An arginine in a loop of the target, a bacterial methyltransferase small domain-containing protein, met both the second and third helices of a 67-residue minibinder. All structures and binding effects described here were computed, not measured.

Target sequence: MSKQQSKKAKQLQESNQYKKAQPQNTQKQKNKQKQQKISGEQYFSAEPSSIDERRTLHVTLRDNDVTVQVSNGVFSTSRLDLGTSVLLKHAPKLPELGKFLDIGCGWGPISIALGLESPNAEIFAVDVNERALELTELNAKNAGLKHIHTSLVDDALKENNTLEFNNFDIIWSNPPIRVGKEILHNILLTWIPRLKVGGAAYLVVQKNLGSDSLITWLAENLGESYSVEKYASSKGYRVIEVLKK

Starting binder: MTPFELIAAIIALLPKLDASTREYFSTELVQVIQTSLNEEELIRELEELRKEAERVVKADAEGDDDD

Computed backbone of the complex, before any changes:
């Protein structure tokens, strides 16, 4: 059970990210191959029993004590992720109003922090996992957020809702670096250009998983309309600041 | 490793961390113990927490944090 739980959580995260980040034809092909490579028997057997269980955590999010629900089927399954904790501690003070985006919201720690600091801002949360969006919505409402908008990544992009999921003042994210650089790069190039001029993104990435190379890559691929800098380093993480000039 | 060995390993790492980081890992250790659904999950979560604490200790020794 311990092996299956850890392996299942990792496989679920990878599978969900692949499905959402890939073109339709490639996504079908990769999903089929991934099931075969990961041993579909073990994946299927472990996933149903682990996904069904929720439990309560008490966490502190950017100086706010909240009670939240987490699930074995939603990252992170049993605690506040250290990377997210670093982001919440180091990211700058939020403006009082605006549109703020949480990319890969999971059970909602970043979304809740955004909304509690700026109660009148519009908070947008996207993920590839429907259970994640359900948890984020539940936890945000229980924390008293009134202006939260959750969506699957594909729906936010597919329905031509470019005005709704666009022109963000702030983006905060602990992005899924373990799904591979191609998928991560695609996610960041999808969302960062949706900052308004003068807007900023703050991303937390482990140093030993390529944070410094990601800073260089973002600077090269976003172009001179953006500045990309290391904003903070703490506990083996980098917080990356991307400003849209 | 057993749950006791993992907990002891995590506690042994705490003095090597700064105050705020010790607080994070102490809080998460208690929460893992209180919320894990069975022994297998407890071991998995303790192992992940131990590995993360070791990563932070190593990163601090490399002098890569702000300041």
């Amino acid at each position: 059970m311990s092996k299956q739980q850890s392996k299942k959580a990792k496989q679920l995260q990878e599978s969900n990210q692949y499905k959402k980040a890939q073109p339709q034809n490639t996504q079908k092909q990769k999903n089929k191959q991934k099931q075969q490579k990961i041993s579909g028997e073990q994946y299927f057997s472990a996933e149903p029993s682990s996904i069904d269980e929720r439990r309560t955590l008490h966490v502190t999010l950017r100086d706010n004590d909240v009670t939240v629900q987490v699930s074995n089927g939603v990252f992170s399954t049993s605690r506040l992720d250290l990377g997210t904790s670093v982001l919440l501690k180091h990211a700058p003070k939020l403006p009082e109003l605006g549109k703020f985006l949480d990319i890969g919201c999971g059970w909602g720690p970043i979304s809740i922090a955004l909304g509690l600091e700026s109660p009148n801002a519009e908070i947008f949360a996207v993920d590839v996992n429907e259970r994640a969006l359900e948890l984020t919505e539940l936890n945000a409402k229980n924390a008293g957020l009134k202006h939260i908008h959750t969506s699957l990544v594909d729906d936010a992009l597919k329905e031509n809702n470019t005005l709704e999921f666009n022109n963000f003042d702030i983006i905060w994210s602990n992005p899924p670096i373990r799904v591979g650089k191609e998928i991560l790069h695609n996610i960041l190039l999808t969302w960062i250009p949706r900052l308004k001029v003068g807007g900023a993104a703050y991303l937390v990435v482990q140093k030993n998983l390529g944070s410094d190379s990601l800073i260089t890559w973002l600077a090269e691929n976003l172009g001179e309309s953006y500045s990309v800098e290391k904003y903070a380093s703490s506990k083996g993480y980098r917080v990356i600041e991307v400003l849209k000039k | 490793m057993t749950p006791f060995e993992l907990i002891a390993a995590i506690i042994a790492l705490l003095p090597k961390l700064d105050a705020s980081t010790r607080e994070y890992f102490s809080t998460e250790l208690v929460q893992v113990i209180q919320t894990s659904l069975n022994e297998e999950e407890l071991i998995r979560e303790l192992e992940e927490l131990r590995k993360e604490a070791e990563r932070v200790v190593k990163a601090d020794a490399e002098g890569d944090d702000d300041d």

That arginine was target R79. At the start, binder helices 2 and 3 lay against it and nearby target L82, while the binder's acidic tail ran along target A232 to K235. Each step was made on, and compared with, the best design so far, called the parent. Edits always refer to the binder; both chains began with an arginine at position 55.

## Step 1: E40K

E40K gave essentially no change in predicted binding. Binder E40, in helix 3, only grazed target S2 and K3, and the lysine found no lasting partner, suggesting that charge mattered little here. The edit was not kept.

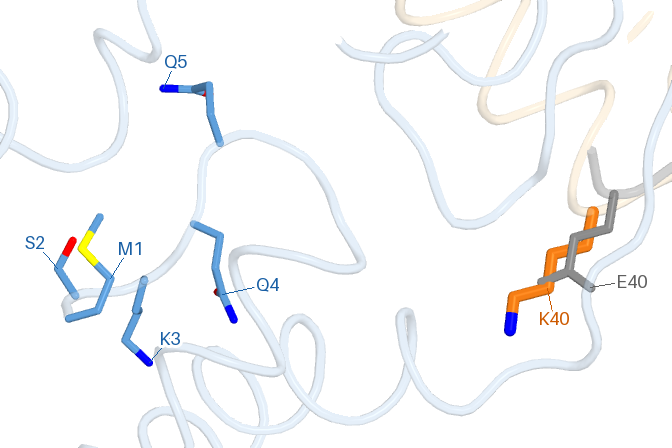
E40K near target S2 and K3, with the old side chain gray, the new one orange and target residues blue. In every panel, a dashed line is a polar contact in that particular model; the text counts only contacts that most of the models share.

## Step 2: R55L+V56Y

In silico, the affinity of R55L+V56Y declined relative to the parent, which was retained. In helix 3, binder R55 had rested against target Q206, and V56 against target K235. The variant could not be placed reliably, so neither the loss of charge nor the added bulk could be singled out.

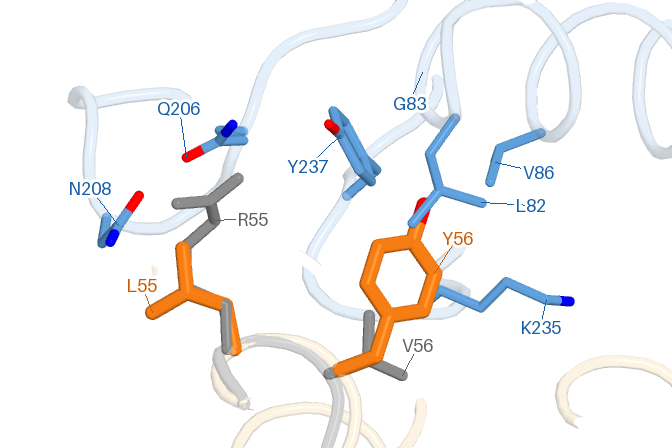
R55L+V56Y laid onto the parent's pose, near target Q206, N208 and K235.

## Step 3: T21S

With T21S, predicted binding rose sharply, and the variant became the parent. Serine preserved the threonine's hydrogen bond and packing with target K235, and its helix 2 neighbour, binder S20, gained a hydrogen bond to the same lysine. Removing a methyl group may have let the lysine reach both hydroxyls.

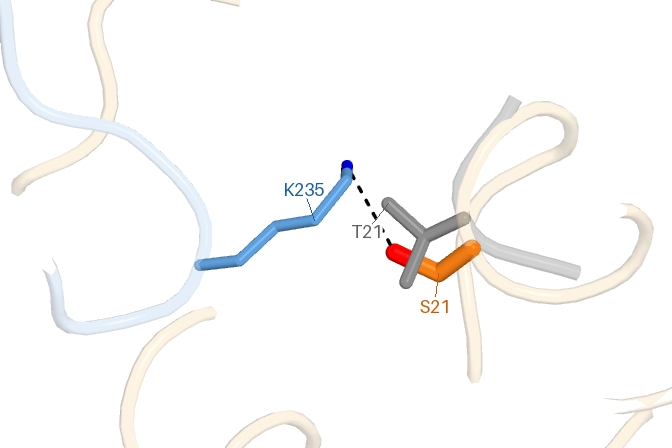
T21S beside target K235.

## Step 4: V32I+R55F

Applied to this binder, V32I+R55F was predicted to be highly detrimental and was dropped. Binder I32 brushed target R79, where valine had made no steady contact, and F55 extended the arginine's packing on target Q206 to N208 and G236. Elsewhere, binder L37 lost its packing with target R55, as did L49 with target R79, and binder E52 came near the like-charged target D81. These shifts may have outweighed the added packing, but neither edit was tested alone.

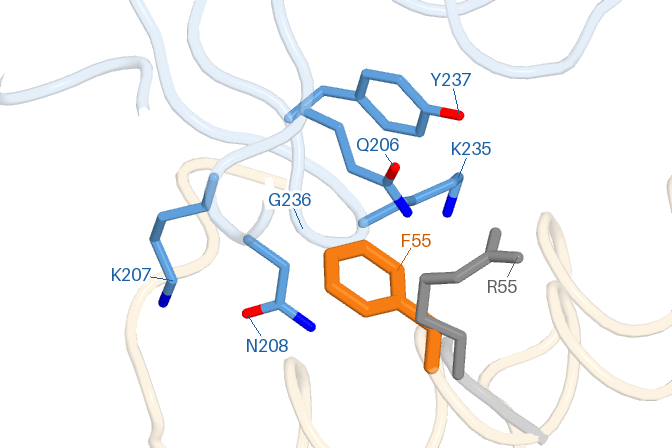
R55F among target Q206, N208 and G236.

## Step 5: F25Y+N38S

Against the target, F25Y+N38S made for a far worse predicted binder, and the parent stood. Binder F25, in helix 2, had lightly touched target L82, while loop residue N38 had no stable partner. The variant had no dependable pose, and those sparse contacts did not explain so large a loss.

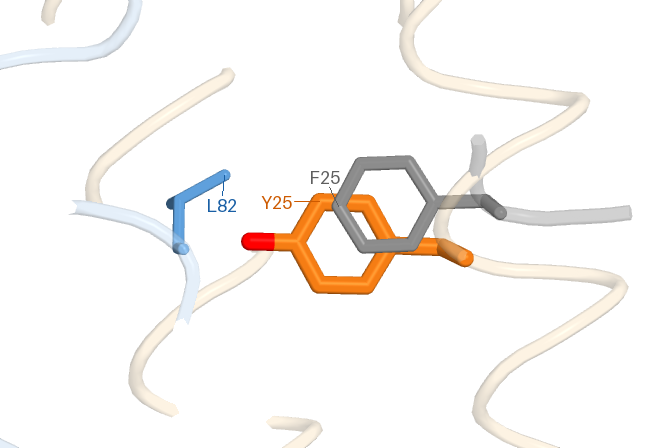
F25Y beside target L82.

## Step 6: Y24V+D64Q

Y24V+D64Q was a large predicted setback and was discarded. Binder Y24, in helix 2, had hydrogen-bonded to target R79 and the backbone of L80 and L82, and packed against L82. In the tail, D64 had formed salt bridges with target K207 and R238. No reliable pose emerged. Valine lacks the ring and hydroxyl, and glutamine the charge, so either edit could have contributed.

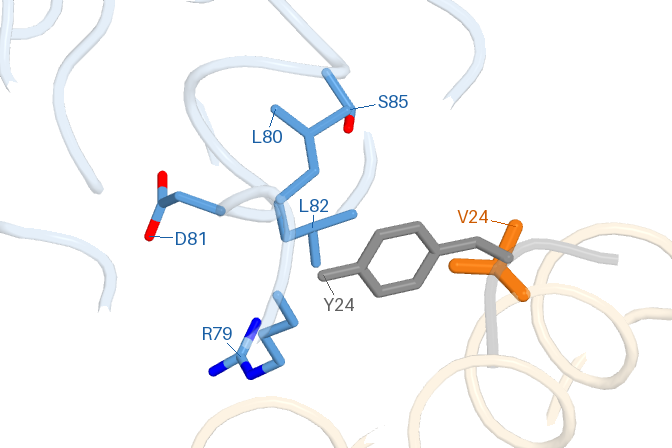
Y24V facing target R79, L80 and L82.

## Step 7: E28K+L37K

E28K+L37K gave a much worse binder in the prediction and was not kept. Binder E28 had lain against target R79, and loop residue L37 against target E53 and R55. Lysines near these arginines may have been repelled, although the variant's placement was too uncertain to show this.

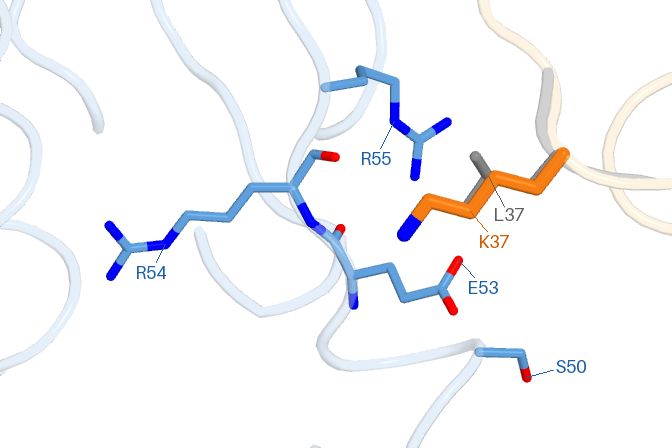
L37K laid onto the parent's pose, near target E53 and R55.

## Step 8: D18N+D65S

The computed affinity of D18N+D65S improved over the parent, and both loop edits were carried forward. Binder N18 gave up the aspartate's salt bridge to target K235. D65 had packed against target S234 and hydrogen-bonded to the K235 backbone, whereas S65 merely skimmed S233 and S234. Binder S21 also lost its hydrogen bond to K235. These losses did not explain the gain.

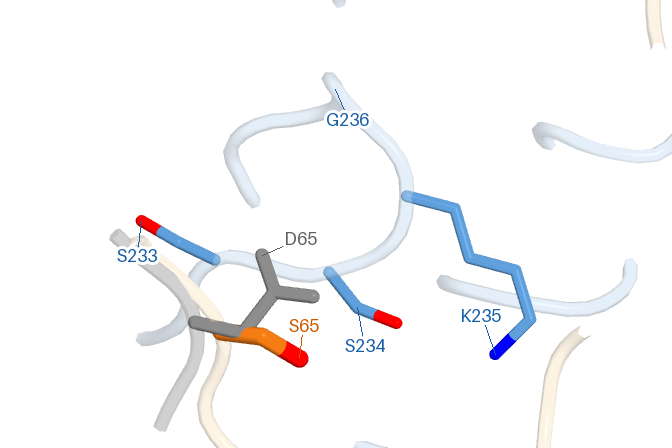
D65S alongside target S233, S234 and K235.

## Step 9: E40P+E45K

With E40P+E45K, predicted binding went down, leaving the parent in place. Binder K45 kept the glutamate's hydrogen bond and packing with target S78 but brought positive charge near target R55. Binder L49 lost contact with target R79, while A59 gained contact with target K235. Position 40 stayed unengaged, though proline can alter a helix. Either repulsion or a backbone change could have been responsible.

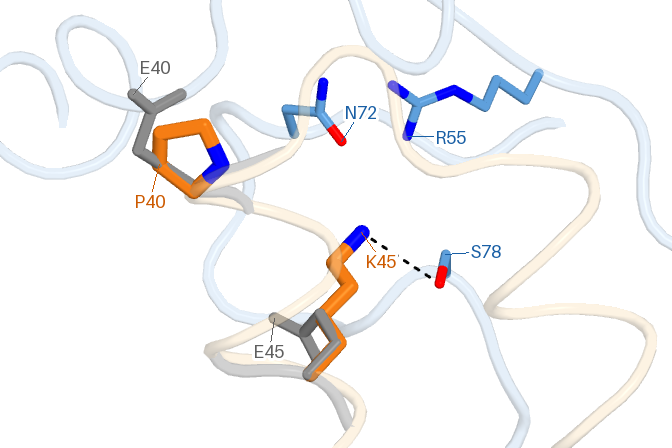
E40P+E45K with target R55, N72 and S78, the old binder laid onto the new pose.

## Step 10: D67Y

D67Y was predicted to be detrimental to binding and was set aside. The binder's terminal aspartate had hydrogen-bonded to target H90 and S234 and formed a salt bridge with K235; tyrosine only leaned on S233. Binder D66 also lost its hydrogen bonds to the S233 backbone. New bonds from binder S21 to K235 and from D64 to the target G236 backbone apparently did not compensate.

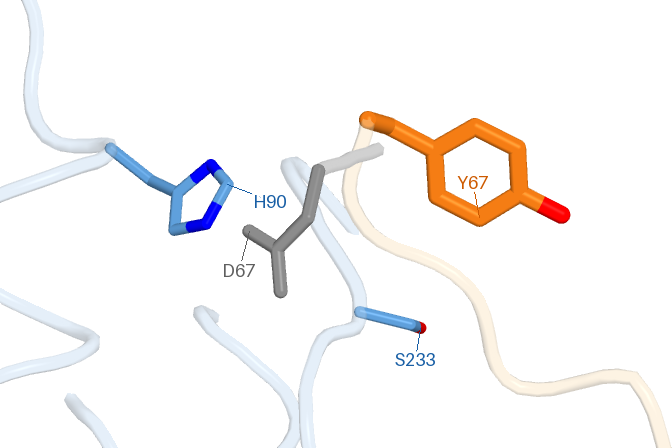
D67Y near target H90 and S233, the old binder laid onto the new pose.

## Step 11: E28S+R55F

E28S+R55F made for a far better predicted binder, which became the parent. Binder S28 still packed against target R79. F55 gave up the arginine's hydrogen bond to the target K235 backbone but spread its ring across Q206, N208 and G236. Binder Y24 gained packing with target D81, while Q31 gained packing with R79 and a hydrogen bond to the target L80 backbone.

A smaller residue at 28 may have let helix 2 settle closer. F55 had made the same contacts in step 4 with the opposite outcome, so those contacts alone did not ensure a gain, and neither edit could take sole credit.

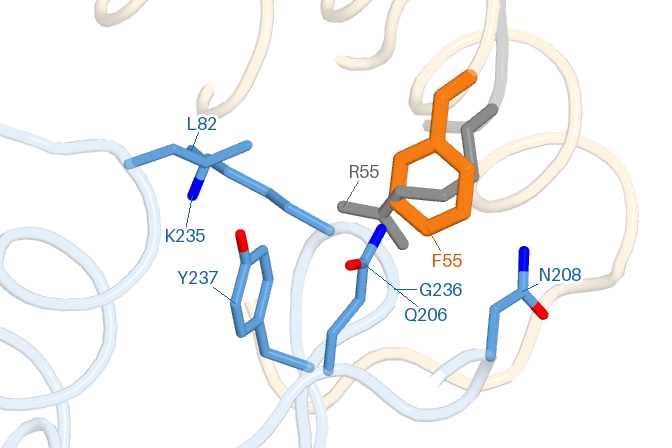
R55F against target Q206, N208 and G236.

## Step 12: D67T

D67T was a predicted setback and was not adopted. Threonine held none of the aspartate's contacts with target H90, S234 and K235. Binder D64 also lost its salt bridge to target R238, and D66 a hydrogen bond to the target S233 backbone. Together with D67Y, this suggested that an acidic side chain here helped secure the whole tail.

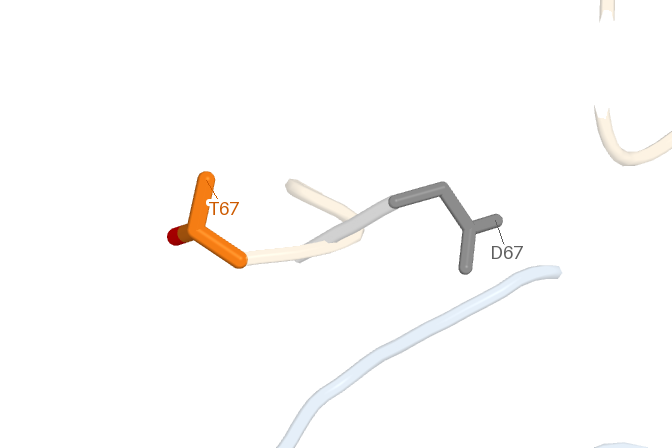
D67T, the old binder laid onto the new pose, with no target residue close enough to draw.

## Step 13: S21D

S21D gave a far worse predicted binder, so serine stayed. Aspartate still packed against target K235 and added a salt bridge to it. However, binder S20 lost its hydrogen bond to that lysine, Y24 its packing with target D81, and Q31 its bond to the target L80 backbone. Like threonine, aspartate is larger than serine and may have hindered the seating of helix 2.

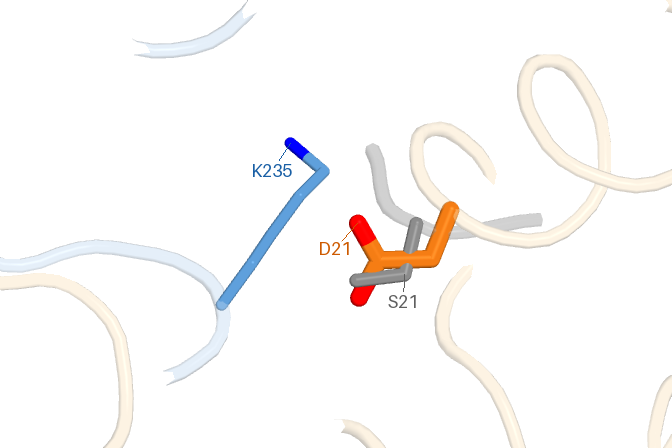
S21D beside target K235.

## Step 14: Y24G

In silico, the affinity of Y24G fell far below that of the parent, which was retained. Glycine lost all of the tyrosine's hydrogen bonds and packing across target R79 to L82 and S85. Binder S20 also let go of target K89 and K235, and S28 of R79. This single edit pointed to Y24 as an anchor, although glycine may also have loosened the helix.

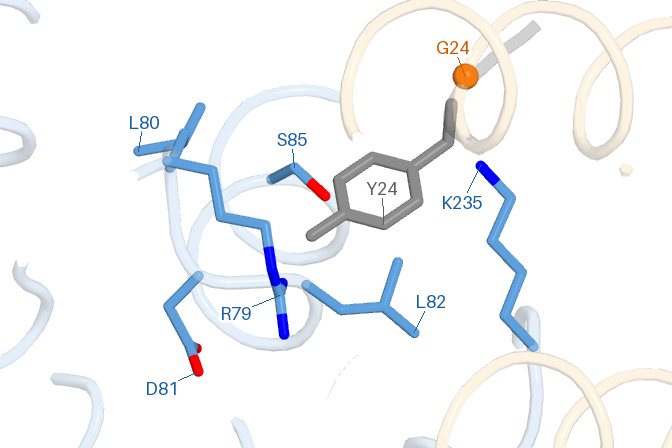
Y24G facing target R79 to L82 and S85.

## Step 15: Y24I+E52D

With Y24I+E52D, modelled binding went down, and neither edit was kept. Binder I24 touched target K235 instead of the tyrosine's partners. The shorter D52 preserved the salt bridge to target R79 but no longer reached L82. Binder S21 regained its hydrogen bond to K235, but S20, Q31 and T35 lost contacts with target K89, L80 and L57, respectively. A branched aliphatic residue seemed a poor substitute for tyrosine, though E52D may have shared the cost.

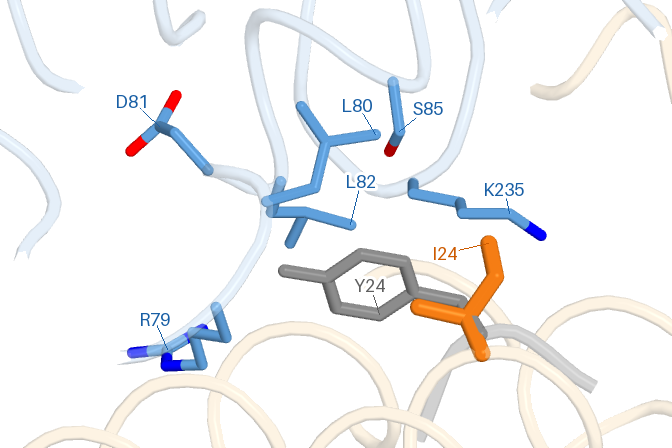
Y24I near target R79, L82 and K235.

## Step 16: Y24W

Applied to the parent, Y24W was predicted to weaken binding and was rejected. Tryptophan retained the packing with target D81, L82 and S85 but not the hydrogen bonds to R79 and the L80 and L82 backbone. Binder S20, S28 and T35 also lost contacts with target K89, R79 and R55, respectively. Aromatic bulk apparently could not replace a well-placed hydroxyl.

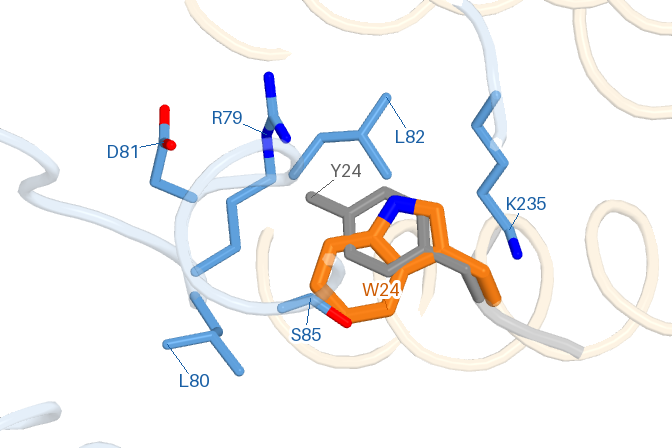
Y24W against target D81, L82 and S85.

## Step 17: E52Y

E52Y made for an essentially unchanged binder in the prediction, so the parent remained. Tyrosine exchanged the salt bridge to target R79 and packing with L82 for packing against R79 and a hydrogen bond to target R178. Binder E48 took up a salt bridge with R79, and E45 gained a hydrogen bond to target T77, which plausibly balanced the exchange.

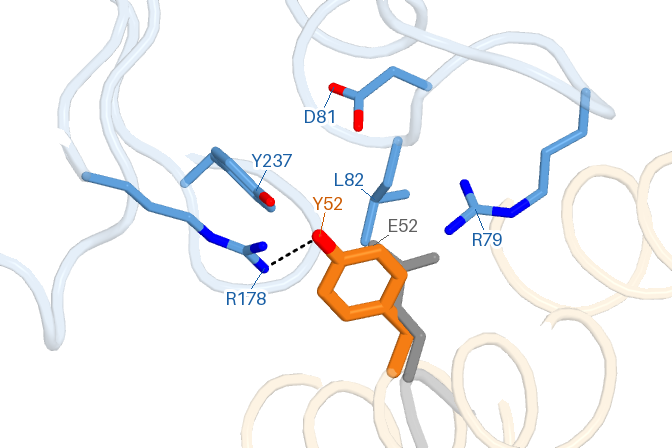
E52Y among target R79, L82 and R178.

## The resulting design

The best design came from step 11 and carried D18N+T21S+E28S+R55F+D65S. It was predicted to bind far better than the start, with a confidently modelled interface.

Final binder: MTPFELIAAIIALLPKLNASSREYFSTSLVQVIQTSLNEEELIRELEELRKEAEFVVKADAEGDSDD

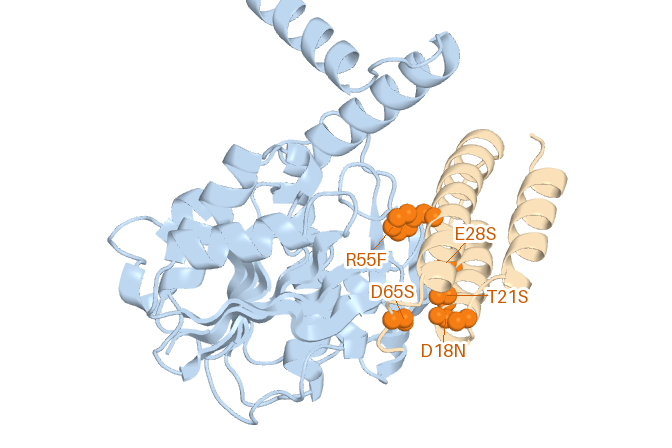
The final complex, with the target pale blue, the binder pale orange and side chains that differ from the start as orange spheres.

The predictions favored a helix 2 built around tyrosine at binder position 24, with its ring against target D81, L82 and S85 and its hydroxyl available to the R79 loop. They preferred a small serine at 21, beside target K235. Serine at 28, against target R79, was favored jointly with phenylalanine at 55, over target Q206, N208 and G236. The tail did best with aspartate at 67, near target H90 and K235, whereas the aspartates at 18 and 65 were better replaced, as a pair, by neutral polar residues.

The best model also paired binder E41 with target R55, E52 with target R79, and D64 with target K207 and R238, although position 52 tolerated tyrosine. The predictions argued against replacing binder Y24, enlarging S21 even for a salt bridge, or removing the acid at 67. On the weaker evidence of paired edits, they also disfavored lysines facing target R55 and R79.